Single-residue swaps in a minibinder against the lysine N-acyltransferase MbtK

The target is MbtK, a lysine N-acyltransferase from Actinomycetes; the sequence used may represent one domain. Its site comprises a charged helix face, neighboring loops and a turn between two strands.

Target sequence: MTGTVFRRTDDRLGEFTVRHVDPDGDVELLHRWLTHPKSAFWLMNQATVDDVSRQFHRIAATPGHDALLGLHEGTPAFVAERYDLVGSDLDGVHTIRPGDVGMHFLVAPTDTPVHGFTLAVLRTVMELLFSDPANQRVVVEPDVRNTAVHRMNRAVGFEELGPVSLPGKTALLSTCTRSQYHASLTGPATDQEVPR

Starting minibinder, 90 residues: SGEEIELLRHQTRYLRHWVNKGNPDMAIIIAKEILHQIKKVGEPRLLKLYEDIKKYADMADDYPEKGLEELSKVIDKLEKVVEKLEKELQ

Backbone model:
């Protein structure tokens, strides 16, 4: 399933399109991104191409877990995951509500960063998730040490619930309802820029 | 250092998590992160575990159930070494 499933045009940066990851066709690209030093929070720096292939095949075979490849102006730019919280690392740690959806994303590492690019990716992923009316609240669990992500999440309406201990990290549990996201768009434009 | 040992503790808990979940693909990935960290730390008590971790991670590739069972046993040893090292730094 490699056809476009979502499209968003950013006023400044242009078109983002999203499709499902193809575990065989995208594996070399994903391996380069995941083993890059800037991707250390993903804990896959030592993975081989075969390791990456097996993990994304497992995701593709898992109901309620989707891997998505994002393109900017036709060039691959990010990978995102959406996942059901029941059975996830958050089950038993966070009070799960109907309409909760988990999310992670990774922007392609680059030597030529563009101001505001990561924020535009985050907005694309949020709007993709909320395009499904079953999704009412996005739940994220970034490492507490990832301060740039925390600032960016606040800019799109995430509420910080506090630190939680997860397998492999201490995370800053954060949630964003559909209403909170919408409110973040109708106020003054957020000028806080996050380096890519 | 203290930071290096703390990271290894988190990685060890994460490996145990994936082993308990029966997910060999993530267990193999995290085991490789641990092997890298063990080499970086260079502590002899950790280095003694290196070959077993590698062996059982490789085994989980071909024989998931048996490989995960053996990883669980080596994780017990790794946890004890990491705990001892943390106490020595306090």
């Amino acid at each position: 399933m490699t056809g476009t499933v979502f499209r968003r045009t950013d006023d400044r940066l242009g078109e983002f399109t999203v499709r499902h990851v193809d575990p065989d066709g995208d594996v070399e690209l994903l391996h380069r991104w995941l083993t890059h030093p800037k991707s250390a929070f993903w804990l896959m720096n030592q993975a081989t191409v075969d390791d990456v292939s097996r993990q994304f095949h497992r995701i593709a075979a898992t109901p309620g877990h989707d891997a998505l490849l994002g393109l900017h102006e036709g060039t691959p730019a990010f990978v995102a995951e959406r996942y059901d919280l029941v059975g996830s690392d958050l089950d038993g740690v966070h009070t799960i509500r109907p309409g909760d959806v988990g999310m992670h994303f990774l922007v392609a590492p680059t030597d030529t960063p563009v101001h505001g690019f990561t924020l535009a990716v985050l907005r694309t992923v949020m709007e993709l998730l909320f395009s499904d009316p079953a999704n009412q609240r996005v739940v994220v669990e970034p490492d507490v040490r990832n301060t740039a992500v925390h600032r960016m999440n606040r800019a799109v309406g995430f509420e910080e619930l506090g630190p939680v201990s997860l397998p492999g990290k201490t995370a800053l549990l954060s949630t964003c309802t559909r209403s909170q996201y919408h409110a973040s768009l109708t106020g003054p434009a957020t000028d806080q820029e996050v380096p890519r | 250092s203290g930071e290096e040992i703390e990271l290894l503790r988190h990685q060890t808990r994460y490996l145990r998590h994936w082993v308990n979940k029966g997910n060999p693909d993530m267990a193999i990935i995290i085991a490789k992160e641990i092997l890298h960290q063990i080499k970086k730390v260079g502590e002899p008590r950790l280095l003694k575990l290196y070959e077993d971790i590698k062996k059982y991670a490789d085994m989980a590739d071909d024989y998931p159930e048996k490989g995960l069972e053996e990883l669980s046993k080596v994780i017990d040893k790794l946890e004890k070494v990491v705990e001892k090292l943390e106490k020595e730094l306090q």

On the target, a loop from Leu43 to Thr48 leads into the helix carrying Asp50, Asp51, Arg54, Gln55 and Arg58. The Gly87 to Asp89 loop and the Ser165 to Thr170 segment complete the site. All structures and binding changes described here come from computational prediction, with no laboratory measurement. Each round makes one swap in the parent sequence, meaning the best binder up to that point.

Round 1. Following D25F, the binder is predicted to bind the target far more weakly. Asp25, in binder helix 2, lies against target Arg54 and forms salt bridges with both Arg54 and Arg58. With phenylalanine there, the complex cannot be modelled reliably. The likely cause is the loss of charge pairing, perhaps compounded by the bulk of the ring. The parent sequence is retained.

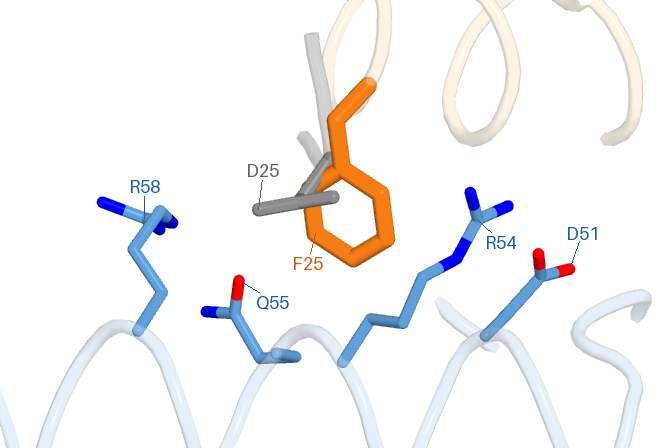
D25F, with the old side chain in gray, the new one in orange, and target Asp51, Arg54, Gln55 and Arg58 in blue. Dashes in these pictures mark polar contacts in a single prediction; only those that persist from model to model count as bonds in the text.

Round 2. According to the structural model, E33S greatly decreases binding to the target. Glu33, in binder helix 2, rests along target Leu43 to Gln46 and hydrogen bonds to the backbone of Asn45 and Gln46. The serine variant has no dependable placement, possibly because its short side chain cannot reach that backbone, and it is set aside.

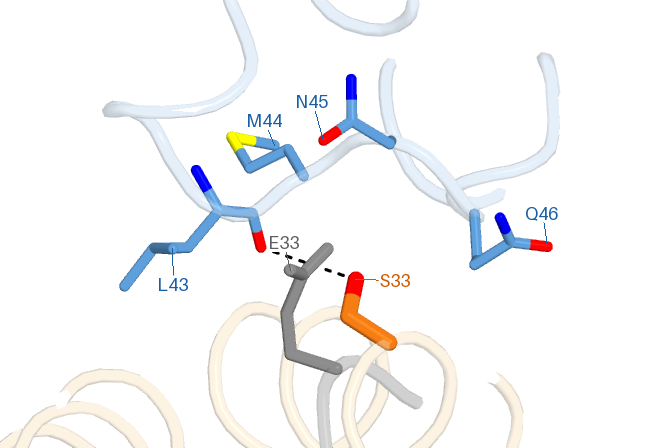
E33S beside target Leu43, Met44, Asn45 and Gln46.

Round 3. If the binder is edited by H36Y, it is expected to bind about as strongly as before. Both rings at this helix 2 position lean on target Gln46, which suggests that either can supply the contact. Elsewhere, binder His17 gains packing against target Asp89, while binder Lys32 loses packing against target Asp51. The swap is not carried forward.

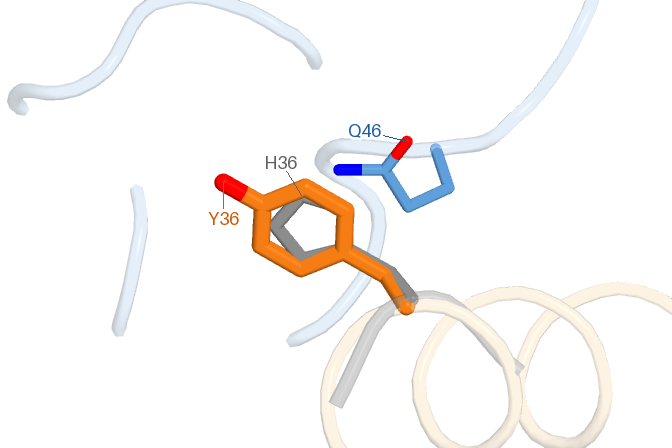
H36Y beside target Gln46.

Round 4. When D25Q is assessed, the binder underperforms the parent sequence in predicted binding. Glutamine is polar but neutral, so it cannot reproduce the salt bridges to target Arg54 and Arg58, and its bound arrangement is uncertain. Together with round 1, this points to negative charge as the useful property of binder Asp25, which stays.

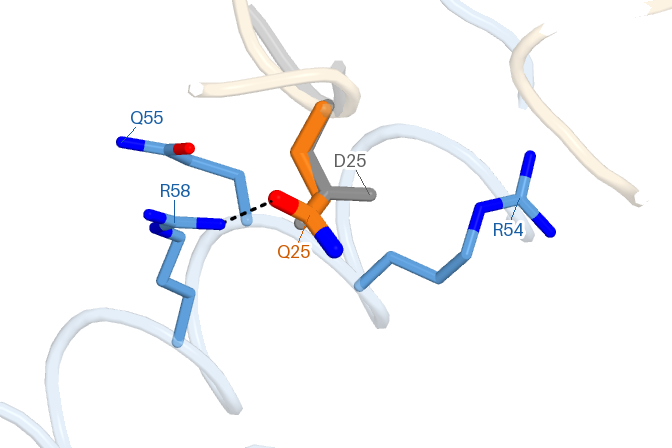
D25Q with target Arg54, Gln55 and Arg58.

Round 5. The H17W variant probably binds the target much better, as modelled. His17, in binder helix 1, hydrogen bonds to target Asp89 and contacts Pro167. Tryptophan gives up the hydrogen bond but spreads across target Ser88, Asp89 and Pro167, and binder Arg13 also comes to rest on Pro167. The larger ring plausibly buries more surface between the two target loops. H17W enters the parent sequence.

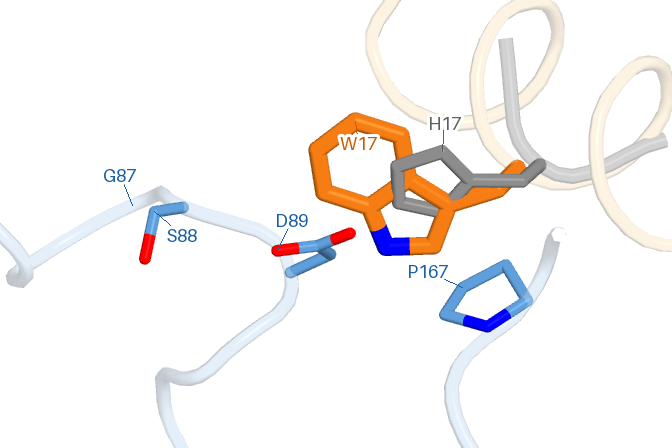
H17W with target Gly87, Ser88, Asp89 and Pro167.

Round 6. Following P24V, computed binding is about as strong as before. Proline and valine, at the start of binder helix 2, each only graze target Arg58, so there appears to be little interaction to gain or lose. The parent sequence keeps Pro24.

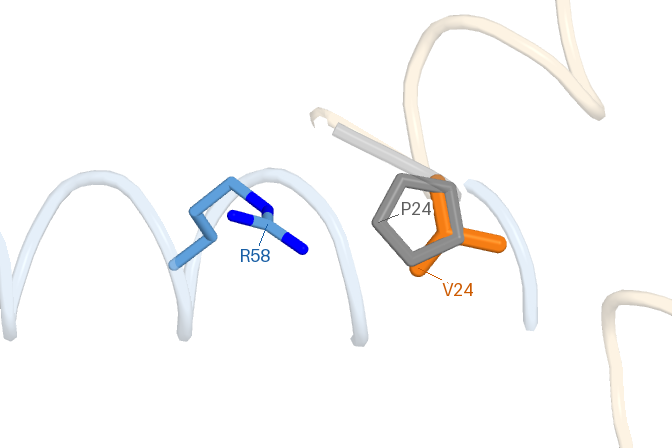
P24V near target Arg58.

Round 7. According to the structural model, E33A decreases binding to the target. Alanine cannot make glutamate's hydrogen bonds to the target loop and only brushes Leu43 and Gln46. New contacts from binder Asp25 to target Gln55 and from binder Ile29 to target Ala47 apparently fail to compensate. The contacts do not explain why the penalty is milder than for serine. Glu33 is retained.

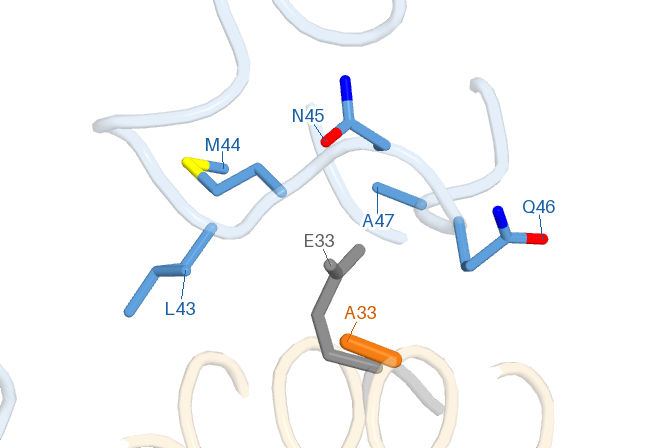
E33A along target residues Leu43 to Ala47.

Round 8. If the binder is edited by M26H, it is expected to bind less strongly. Met26, in binder helix 2, sits against target Gln55. Histidine keeps that contact and adds a hydrogen bond, and binder Ile29 now reaches Gln55 too, so the contacts alone do not account for the decline. A rigid, polar ring may fit less well than flexible methionine. The swap is dropped.

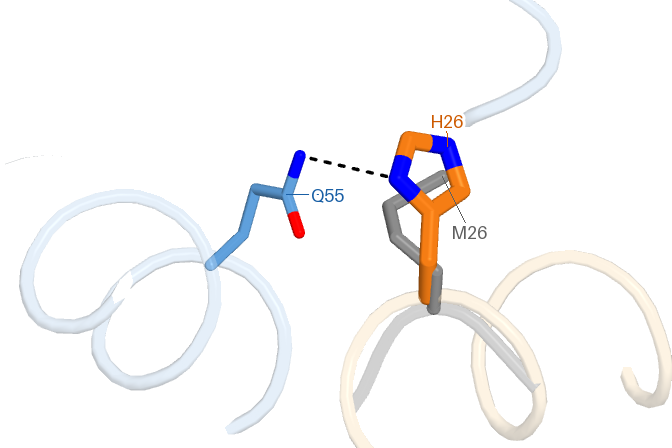
M26H beside target Gln55.

Round 9. When H10N is assessed, the binder performs like the parent sequence in the prediction. His10, in binder helix 1, lies over target Gly168 and Lys169, whereas asparagine meets only Gly168. The Lys169 contact therefore seems dispensable, but with no clear gain the parent sequence is unchanged.

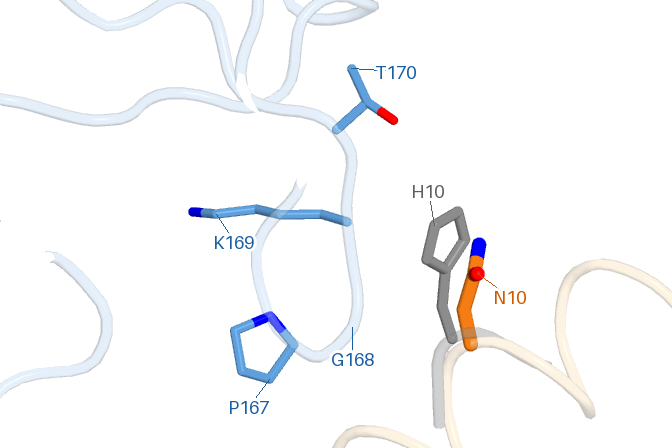
H10N with target Pro167, Gly168, Lys169 and Thr170.

Round 10. The E33D variant probably binds the target far worse, by computation. Aspartate preserves the charge but is one methylene shorter, and no trustworthy complex emerges. Negative charge alone is evidently insufficient at binder position 33; glutamate's value more likely lies in placing a hydrogen-bonding group against the backbone of target Asn45 and Gln46. Glu33 remains.

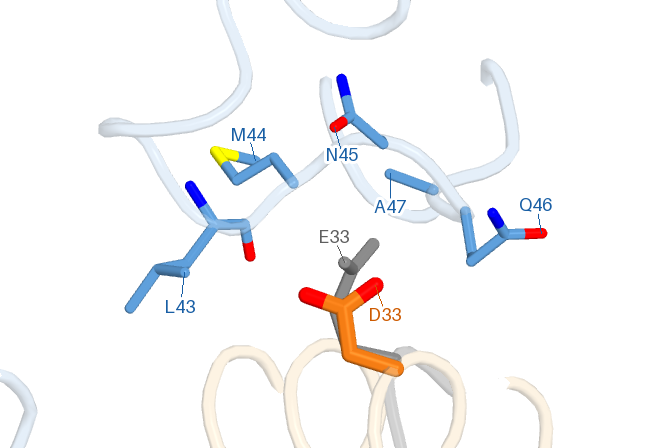
E33D along target residues Leu43 to Ala47.

Round 11. Following Y14T, the binder is predicted to bind far more weakly. Tyr14, in binder helix 1, spans target Leu43, Pro167 and Gly168, linking two separate parts of the site. The threonine variant cannot be positioned with confidence, and its small, branched side chain presumably leaves that space unfilled. Tyr14 is kept.

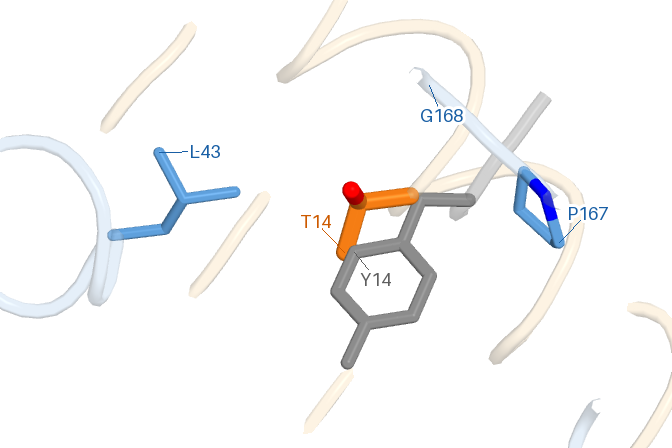
Y14T with target Leu43, Pro167 and Gly168.

Round 12. According to the structural model, M26L sharply decreases binding to the target. Methionine's contact with target Gln55 gives way to a complex too uncertain to interpret. Because leucine is also hydrophobic and similar in size, the result suggests, as histidine did, that the slender, unbranched shape of binder Met26 matters. The parent sequence stands.

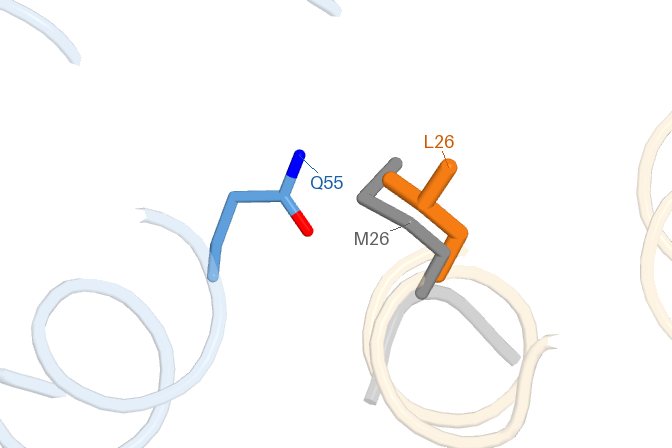
M26L beside target Gln55.

Round 13. If the binder is edited by D61K, it is expected to bind more strongly. Asp61, in binder helix 3, forms a salt bridge with target Arg54, whereas lysine pairs with target Asp50. The target helix offers both charges, and binder Asp25 already engages Arg54, so recruiting a separate partner may be worth more than sharing one. D61K joins H17W in the parent sequence.

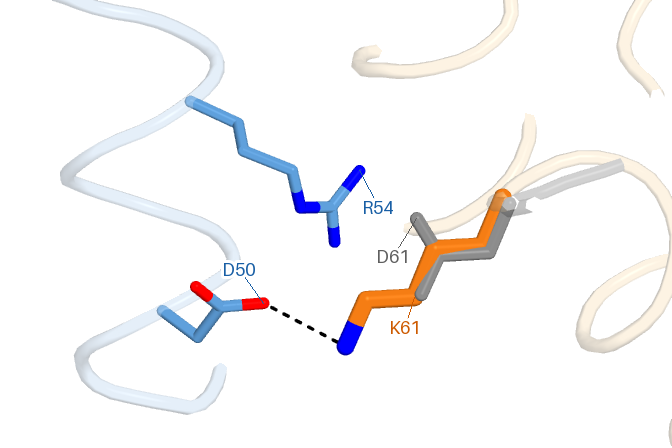
D61K with target Asp50 and Arg54.

Round 14. When Y14R is assessed, the binder falls far below the parent sequence in predicted binding. Arginine forms a salt bridge with target Asp89, and still touches Pro167 and hydrogen bonds to its backbone, but lacks tyrosine's contacts with Leu43 and Gly168. Binder Arg13 also loses its hydrogen bonds to target Ser165 and the Leu166 backbone, and binder His10 leaves target Lys169. The new charge pair seems a poor exchange for aromatic packing, and Tyr14 stays.

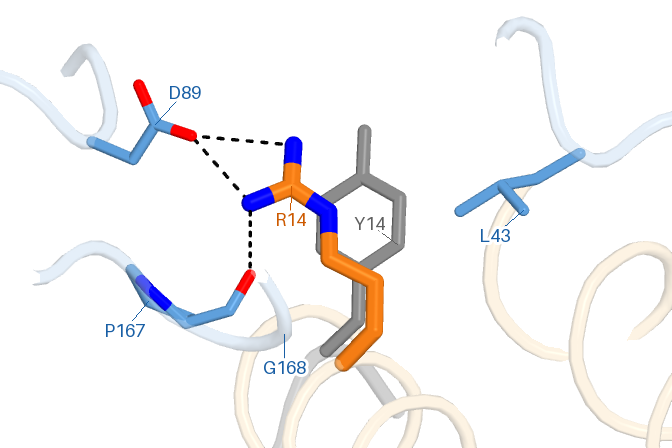
Y14R with target Leu43, Asp89, Pro167 and Gly168.

Round 15. The E33N variant probably binds about as well as the parent sequence, as modelled. Asparagine replaces glutamate's loop contacts with a hydrogen bond to the backbone of target Leu43. Binder Ile29 gains contact with target Ala47, while binder Lys61 loses its salt bridge to target Asp50. A neutral residue can apparently serve here if it still bonds to the loop backbone. The swap is not adopted.

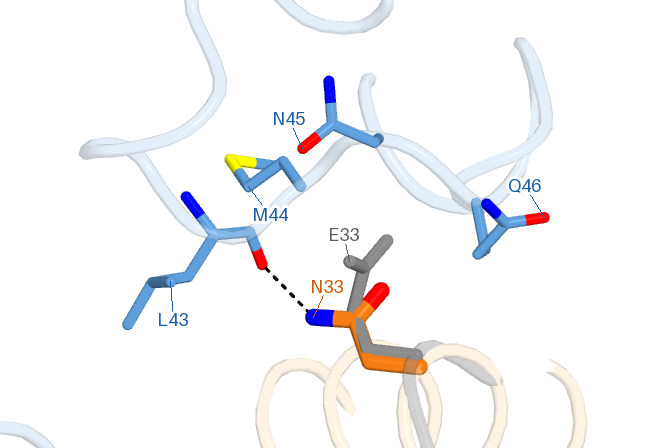
E33N beside target Leu43, Met44, Asn45 and Gln46.

Round 16. Following Q11L, the binder is predicted to bind the target more strongly. Gln11, in binder helix 1, has no consistent target partner, whereas leucine settles against target Leu43, which binder Tyr14 also touches. Extending this hydrophobic cluster plausibly outweighs the lost contact between binder Glu33 and target Met44. Q11L is carried forward with H17W and D61K.

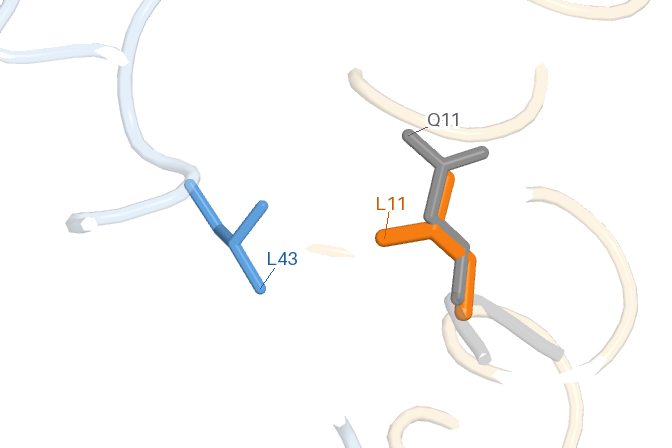
Q11L beside target Leu43.

Round 17. According to the structural model, H10T decreases binding to the target. Threonine keeps target Gly168 and loses Lys169, as asparagine did without penalty. Here, however, the backbone hydrogen bond between binder Tyr14 and target Pro167 also disappears, while binder Pro24 and Lys61 gain packing against target Arg58 and Arg54, respectively. The β-branched residue may shift how helix 1 sits on the turn. His10 is retained.

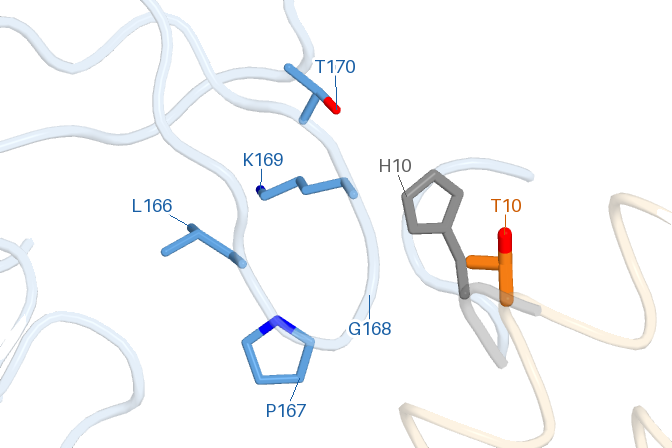
H10T along target residues Leu166 to Thr170.

Round 18. If the binder is edited by M26D, it is expected to bind far less strongly. Aspartate scarcely reaches target Gln55, binder Asp25 loses its salt bridge to target Arg58, and binder Arg13 loses its hydrogen bond to the target Leu166 backbone. A short, charged residue probably both removes methionine's packing and disturbs the adjacent Asp25. The parent sequence is unchanged.

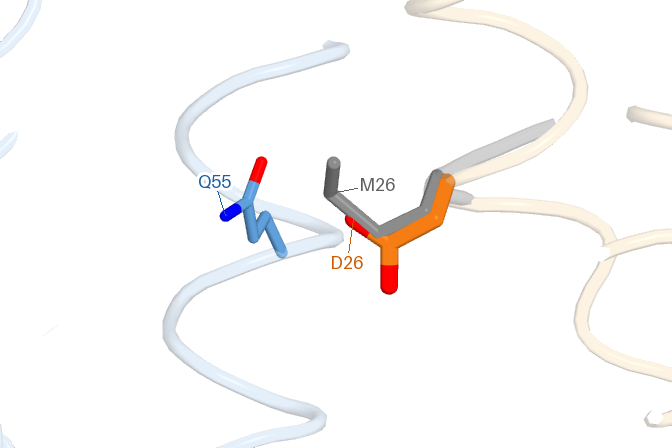
M26D beside target Gln55.

The best design overall is Q11L+H17W+D61K. It is predicted to bind far better than the starting minibinder, and its interface is modelled with confidence.

Final sequence: SGEEIELLRHLTRYLRWWVNKGNPDMAIIIAKEILHQIKKVGEPRLLKLYEDIKKYADMAKDYPEKGLEELSKVIDKLEKVVEKLEKELQ

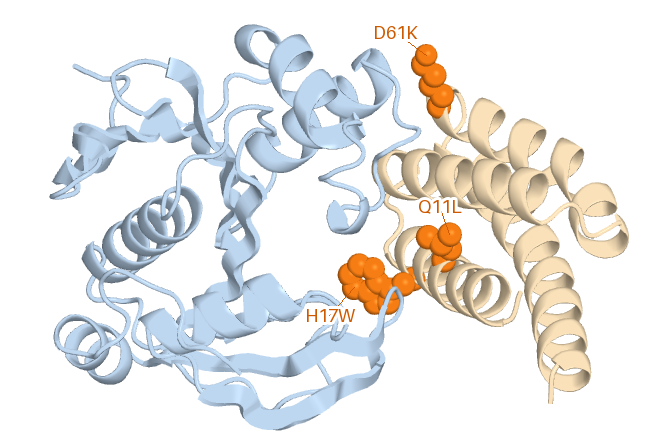
The final complex, with the target in pale blue, the binder in pale orange and the side chains changed by Q11L+H17W+D61K as orange spheres.

On binder helix 1, the predictions favor large hydrophobic and aromatic side chains: Leu11 against target Leu43, Tyr14 between Leu43 and the Pro167 turn, and Trp17 between that turn and the Asp89 loop. Binder Arg13 adds hydrogen bonds to the adjoining target strand. Opposite the target helix, they favor complementary charges, with binder Asp25 facing Arg54 and Arg58 and binder Lys61 facing Asp50, along with flexible binder Met26 against target Gln55. Binder position 33 does best with a side chain that hydrogen bonds to the backbone of the target's Leu43 loop, either glutamate or asparagine.

Within the binder, the predictions tolerate Asn10, Val24 and Tyr36. They disfavor threonine at position 10, threonine or arginine at 14, loss of the negative charge at 25, histidine, leucine or aspartate at 26, and serine, alanine or aspartate at 33. Similar chemistry is no safeguard at positions 26 and 33, where this target appears sensitive to side-chain shape and hydrogen-bond geometry.